Antibody Fv variants against a HicB family antitoxin

The target was a type II toxin-antitoxin system HicB family antitoxin from Ectothiorhodospiraceae: MNAPHYPVRIERDAAGRYLATCRDVPEALTDGAGRDEAKTEMADALMVALEGYRLDGRPLPSASRPEPGEVLIRVKAD

The starting Fv, with its heavy (H:) and light (L:) chains each numbered sequentially, was: VH: QVQLVQSGAEVKKPGASVKVSCKAFGYTLTYYFIHWVRQAPGQGLEWVGWIIFATGNTRYAQKFQGRVTMTRDTSISTAYMELSRLRSDDTAVYYCARALAYNSMRMDSWGQGTMVTVSS VL: DIQMTQSPSSVSASVGDRVTIACQASQYVYYRLNWYQQRPGKAPQLLIYKASKLQSGVPSRFSGSGSGTDFTLTINSLQPEDFATYYCQQVLKHPYTFGGGTKLEIK

Co-folded model of the target and the binder:
Amino acid sequence: MNAPHYPVRIERDAAGRYLATCRDVPEALTDGAGRDEAKTEMADALMVALEGYRLDGRPLPSASRPEPGEVLIRVKAD
Amino acid sequence: QVQLVQSGAEVKKPGASVKVSCKAFGYTLTYYFIHWVRQAPGQGLEWVGWIIFATGNTRYAQKFQGRVTMTRDTSISTAYMELSRLRSDDTAVYYCARALAYNSMRMDSWGQGTMVTVSS
Amino acid sequence: DIQMTQSPSSVSASVGDRVTIACQASQYVYYRLNWYQQRPGKAPQLLIYKASKLQSGVPSRFSGSGSGTDFTLTINSLQPEDFATYYCQQVLKHPYTFGGGTKLEIK
């Protein structure tokens, strides 16, 4: 089964950090020094979050359609 | 540098509740997890739970489910932990700590701790 | 819950010594392990995250290694400020359990 994709919002904060959030997987919160690093960190954070769902026997969150300003991030394969 | 300042020591009787606060200074908490960790006298660290400051979403350790409530007030950059139906074995120092990234959950800034004593 | 076992529970060492502290997880936790230092009367402080990555401001004499279930914290050339209690913590899934701690005492 292919790794799922989730819509992710990456926003630069006042301190210059790139914060990544996912409204379908709210615990997958992370950041990076730049947009590319934030995407990489988010792919890993999503993998960790979904592994937690699997270990708890919970169904994986459904991915929403992206909204303007969001990017689809493929969950890191492990 | 982020500073987390916790409310002062509390002495409670069994059956009561306690609410500990954790206020951030010089920084906003918007994109952080606030973890709560306790340490009984002479003992190790025990994870209680976390709250996502921006959304209010929580996760609690199963042993505290039904007795702990974690909340926050975004307008004053403050997180709270309330523990109810207190028992003597809840006597501990309660720490708050921020964690930035879910995939490491590194708790890189800690409050000074709040001693909660539960005795007859 | 994932149980974290630290060994030894205490160790006596001298300034300048090299010390290793072990941490074993009851389940595979990949590299999702953090190390903390706690000095007496103080809050814990993060040393190592993701098993081997040094937190900003932590001296390079600290290092972490391992993955899966077996992890090691190493302190090279101990300094007086290193006499403290050390905790590992798994961060794979809640509850994010800590090891029982290793107290490092001056010999």

All structures and effects described here were computed predictions, and binding was never measured.

The first mutant was H:L100K in CDR-H3, where the leucine rested against target D31. It was predicted to weaken binding, and the starting design remained the parent, the running best on which each mutant was built. No reliable pose emerged. Lysine beside an aspartate was chemically plausible, so the contacts did not explain the loss in this background.

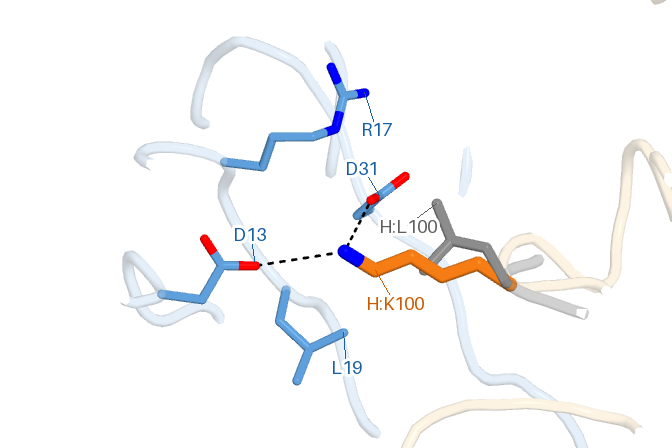
H:L100K with the old side chain in gray, the new one in orange, and target D13, R17, L19 and D31 in blue. The close-ups each come from a single predicted structure, whose polar contacts are dashed; the text follows the consensus of the predictions, so the two can differ.

H:N57L replaced a CDR-H2 asparagine that only grazed target P26. Predicted affinity increased, and this mutant became the parent. The leucine packed against P26, probably because a nonpolar side chain suited the proline ring better than a polar amide did.

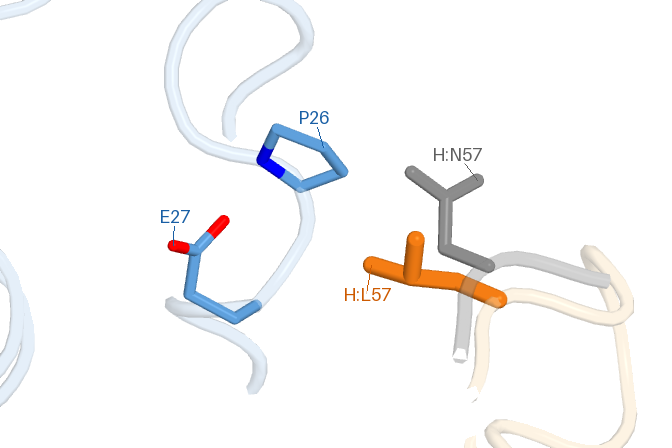
H:N57L beside target P26 and E27.

H:Y102N changed a CDR-H3 tyrosine that lay against target E27, A28, V48 and A49, its backbone hydrogen-bonded to that of target L29. Computed binding went down sharply, and the tyrosine was kept. The mutant could not be placed with confidence. Asparagine was probably too small and polar to cover the largely nonpolar patch under the ring.

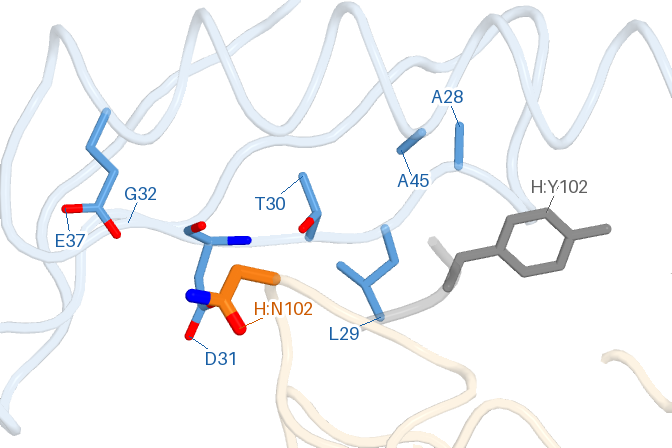
H:Y102N laid onto the parent's pose, with target A28, L29, T30, D31 and A45.

H:N103L altered the neighboring asparagine, which hydrogen-bonded to target T30, E41 and D44 and packed against D44 and A45. The mutant came out far behind in the prediction and was dropped. Its pose was uncertain. Leucine, though similar in size, offered no side-chain hydrogen bonds and likely left these polar target groups without a partner.

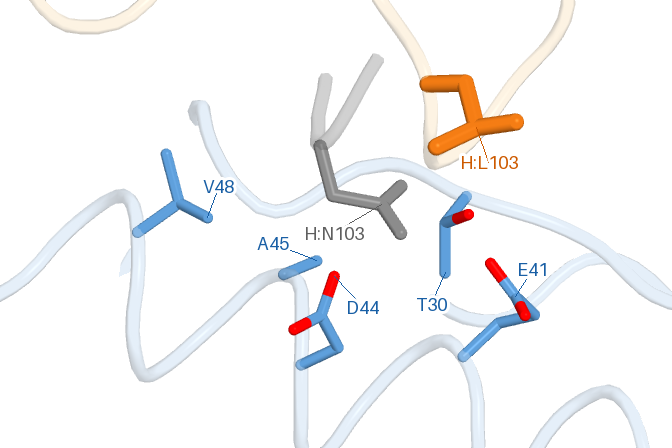
H:N103L laid onto the parent's pose, with target T30, E41, D44, A45 and V48.

H:Y102D put an acid in place of the tyrosine that spanned the target's E27 to L29 loop and helical V48 and A49. Predicted binding was greatly reduced, so the parent stood. No dependable pose was found. Besides removing the ring, aspartate would have brought a negative charge to an already acidic surface, a plausible further cost.

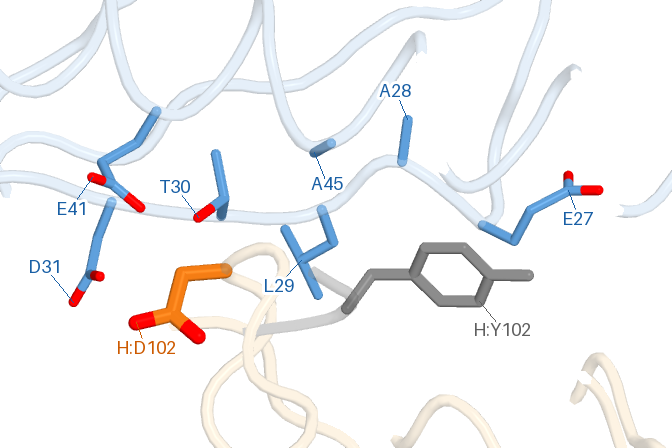
H:Y102D superimposed on the parent's pose, with target residues including E27, L29, D31, E41 and A45.

H:I52R + H:Y102D + H:N103G combined substitutions in CDR-H2 and CDR-H3. The isoleucine brushed target P26, E27 and L29, the tyrosine covered the patch around target V48, and the asparagine bonded to target T30, E41 and D44. Predicted affinity decreased steeply, and none was retained. The complex had no well-defined arrangement. H:Y102D had been very costly alone and may have sufficed, leaving the effects of the others unknown.

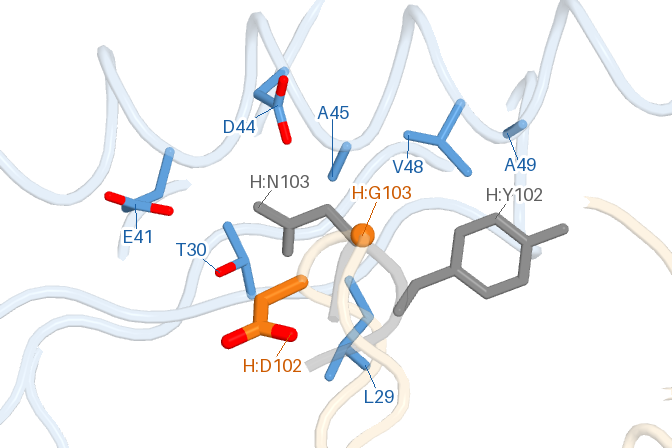
H:Y102D + H:N103G with target L29, T30, E41, D44, A45, V48 and A49.

L:Y30F removed the hydroxyl from a CDR-L1 tyrosine that, in this parent, scarcely reached target E51. Predicted binding was essentially unchanged, and the parent was kept. The phenylalanine made no stable target contact. Elsewhere, H:L57 gained packing against target E27 while H:L100 lost its packing against target D31. The hydroxyl apparently contributed little.

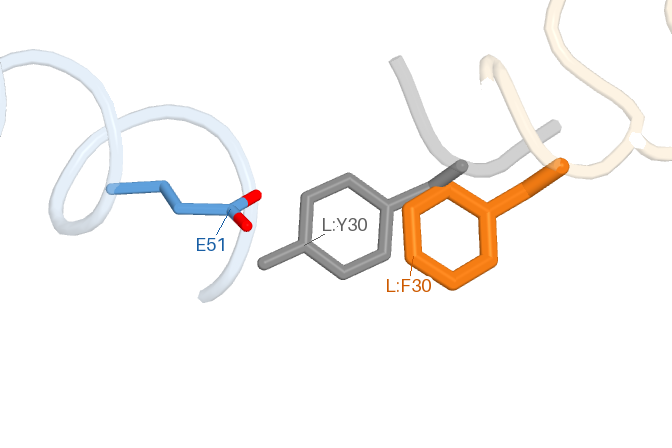
L:Y30F near target E51.

H:T30Y enlarged a CDR-H1 threonine that had no persistent contact with the target. The mutant came out about level in the prediction and was not carried forward. The tyrosine found no partner either, suggesting that this position lay outside the contact surface.

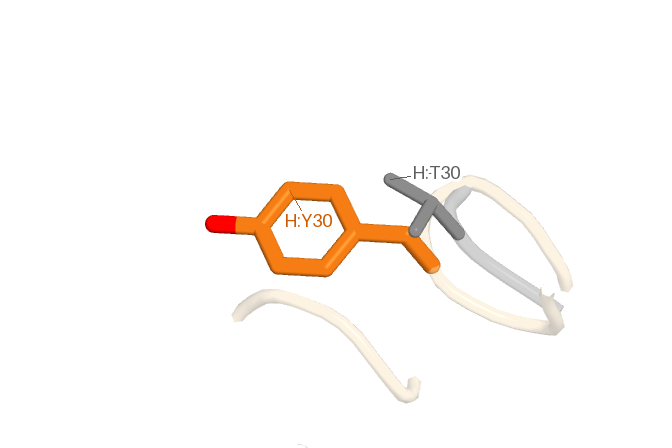
H:T30Y, with no target residue near enough to be drawn.

H:Y102P placed proline at the CDR-H3 position whose ring met target V48 and A49 and whose backbone paired with target L29. It was predicted to weaken binding severely and was discarded. No trustworthy pose resulted. Proline lacked a backbone NH and could have disturbed the pairing, but the loss of the aromatic ring, shared with the asparagine and aspartate mutants, was the simplest common explanation.

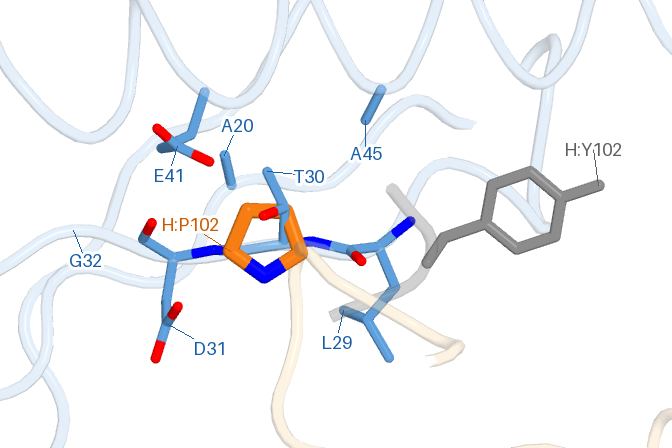
H:Y102P laid onto the parent's pose, with target residues including L29, T30, D31, E41 and A45.

H:F33V shortened a CDR-H1 side chain that sat against target L29. Computed binding went down by a wide margin, and phenylalanine stayed. The mutant's position on the target was unresolved. Since valine was also nonpolar, the site probably needed the reach or flat face of the ring as well as hydrophobicity.

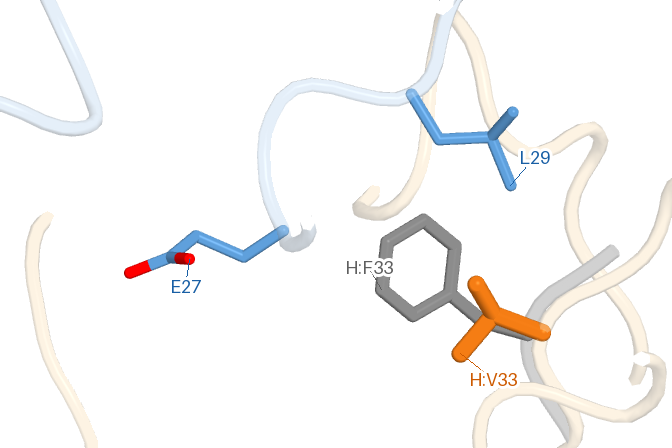
H:F33V superimposed on the parent's pose, with target E27 and L29.

H:N103R + H:R106L + L:K93S changed both CDR3 loops. H:N103 held the hydrogen bonds to target T30, E41 and D44, whereas H:R106 and L:K93 only skimmed target D31 and L55, respectively. Predicted binding was strongly reduced, and the parent was retained. There was no reliable pose to inspect. Losing the asparagine was a likely cause, given H:N103L, although the individual effects could not be separated.

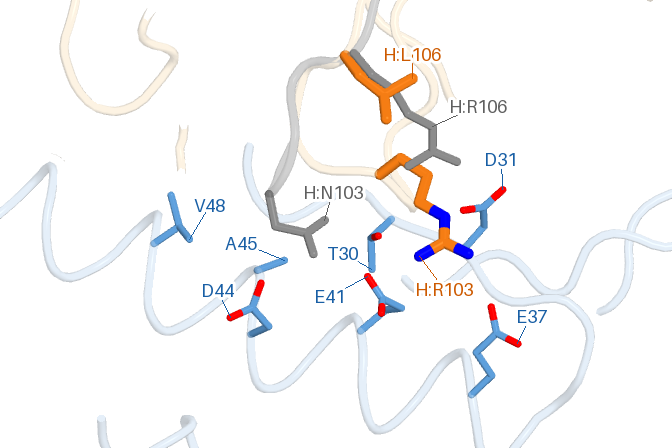
H:N103R + H:R106L laid onto the parent's pose, with target residues including T30, D31, E37, E41 and D44.

H:I52Y introduced a ring at the CDR-H2 isoleucine that lightly touched target P26, E27 and L29. The mutant fell far behind in the prediction and was set aside. It could not be positioned with any certainty. The light contact may not have meant spare room, and a tyrosine could have crowded the target loop or nearby antibody side chains.

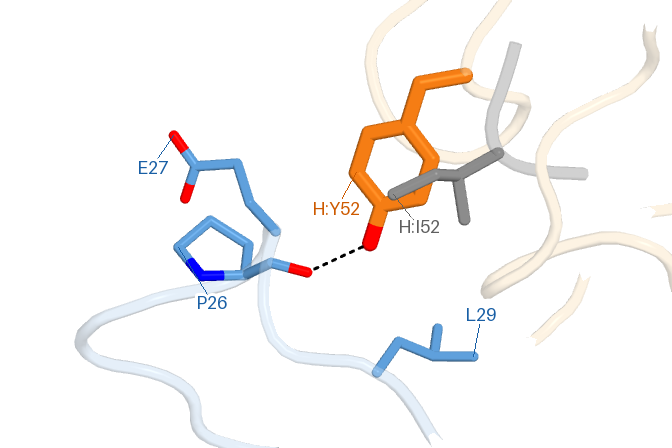
H:I52Y beside target P26, E27 and L29.

H:L29S + H:L100K + H:A101N changed a CDR-H1 leucine with no lasting target contact, along with the CDR-H3 leucine and alanine that packed against target D31 and T30, respectively. Predicted affinity increased greatly, and all three substitutions passed into the new parent. H:K100 formed a salt bridge with D31, despite lying near the like-charged target R17. H:N101 packed against T30, and H:S29 still made no steady contact. H:N103 gained a hydrogen bond to the backbone of target E41 but lost its packing against target D44, and L:R32 lost its salt bridge to D44.

Polar side chains plausibly suited the target's T30 and D31 strand. Yet H:L100K alone had lowered predicted binding in the starting design, so any benefit from the lysine seemed to depend on its surroundings, and no single substitution could take the credit.

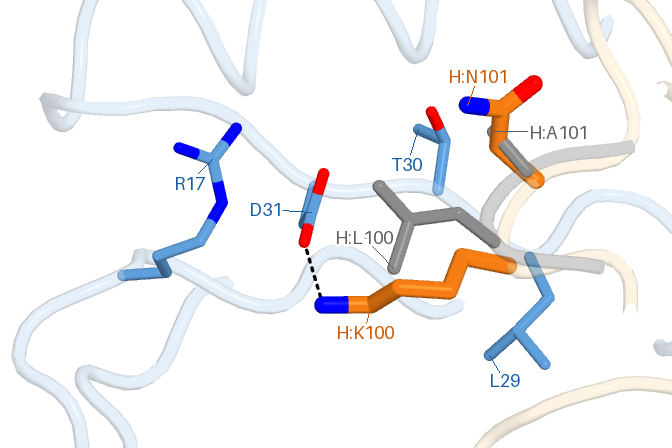
H:L100K + H:A101N with target R17, L29, T30 and D31.

L:K93H exchanged a CDR-L3 lysine that now packed against target L55. It was predicted to strengthen binding and became the parent. The histidine kept the L55 contact, packed against target G52 and hydrogen-bonded to target D56. Its compact ring probably fitted the space left by glycine on the helix while presenting a nitrogen to the aspartate. In CDR-H3, H:N101 gained hydrogen bonds to target T30 and D31, and H:N103 recovered its packing against target D44 while giving up the bond to the E41 backbone.

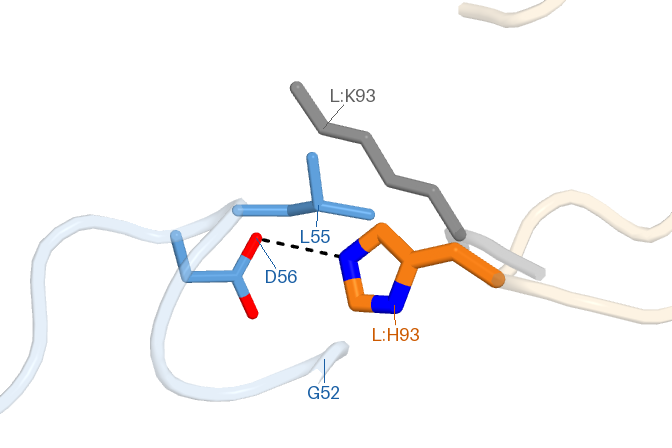
L:K93H with target G52, L55 and D56.

H:Y32F + H:K100L + H:N101V replaced a CDR-H1 tyrosine that grazed target L29, the lysine paired with target D31, and the asparagine bonded to target T30 and D31. Computed binding went down, and the parent stood. H:F32 and H:L100 only brushed target L29, and H:V101 packed against T30 without the hydrogen bonds. H:N103 traded its hydrogen bond to target E41 for one to that residue's backbone and lost its packing against target D44, while L:K50 lost its salt bridge to E41. The missing polar contacts were a likely cause, though no substitution was isolated.

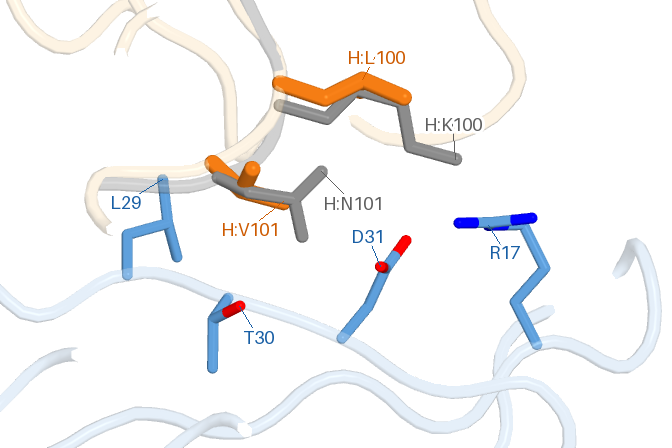
H:K100L + H:N101V with target R17, L29, T30 and D31.

H:I52V trimmed the CDR-H2 isoleucine, which in this parent rested against target L29. Predicted binding was about the same, so isoleucine was kept. Valine preserved the contact, suggesting that a compact branched side chain was enough where tyrosine had been poorly tolerated.

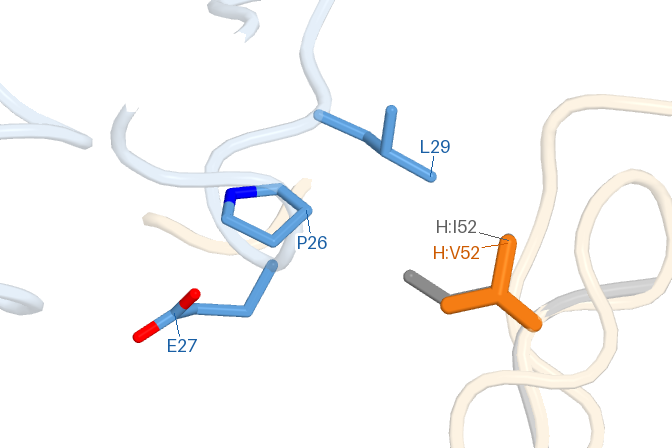
H:I52V beside target P26, E27 and L29.

The best design overall carried H:L29S + H:N57L + H:L100K + H:A101N + L:K93H. It came out far ahead of the start in the prediction, with a confidently modelled interface. Its sequence was: VH: QVQLVQSGAEVKKPGASVKVSCKAFGYTSTYYFIHWVRQAPGQGLEWVGWIIFATGLTRYAQKFQGRVTMTRDTSISTAYMELSRLRSDDTAVYYCARAKNYNSMRMDSWGQGTMVTVSS VL: DIQMTQSPSSVSASVGDRVTIACQASQYVYYRLNWYQQRPGKAPQLLIYKASKLQSGVPSRFSGSGSGTDFTLTINSLQPEDFATYYCQQVLHHPYTFGGGTKLEIK

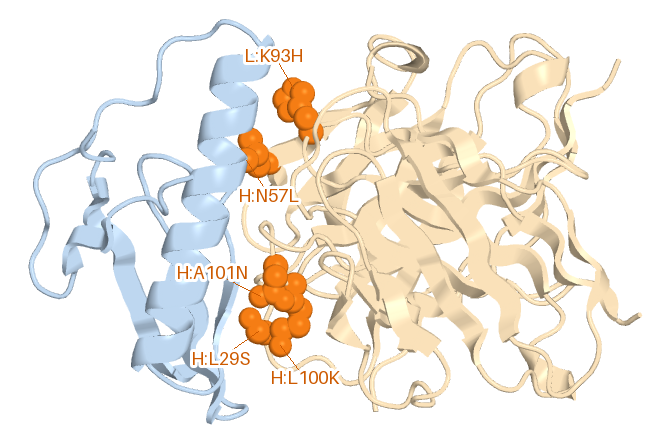
The whole final complex, with the target in pale blue, the Fv in pale orange and side chains that differ from the start as orange spheres.

The predictions favored an interface centered on CDR-H3. It relied on a large aromatic side chain at H:102, reaching target E27, A28, V48 and A49 with its backbone paired to target L29, and on asparagine at H:103, hydrogen-bonded to target T30, E41 and D44. Alongside these, H:K100 and H:N101 gave target D31 and T30 polar partners and were favored as a set with H:L29S.

Around target P26 to L29, the predictions favored nonpolar packing from a ring at H:33, isoleucine or valine at H:52, and leucine at H:57. At target G52, L55 and D56, they preferred histidine to lysine at L:93. The final model also had H:Y31 against target L19, T21 and L29, H:W50 against target E27, and L:Y31, L:R32 and L:K50 engaging the acidic patch of target E41 and D44, with the L:R32 salt bridge present again. These positions were never varied.

The changes to avoid, by prediction, were removing the ring at H:33 or H:102, replacing H:N103, adding bulk at H:52, and probably making H:100 and H:101 both nonpolar. The substitutions tried at the peripheral H:30 and L:30 made little predicted difference.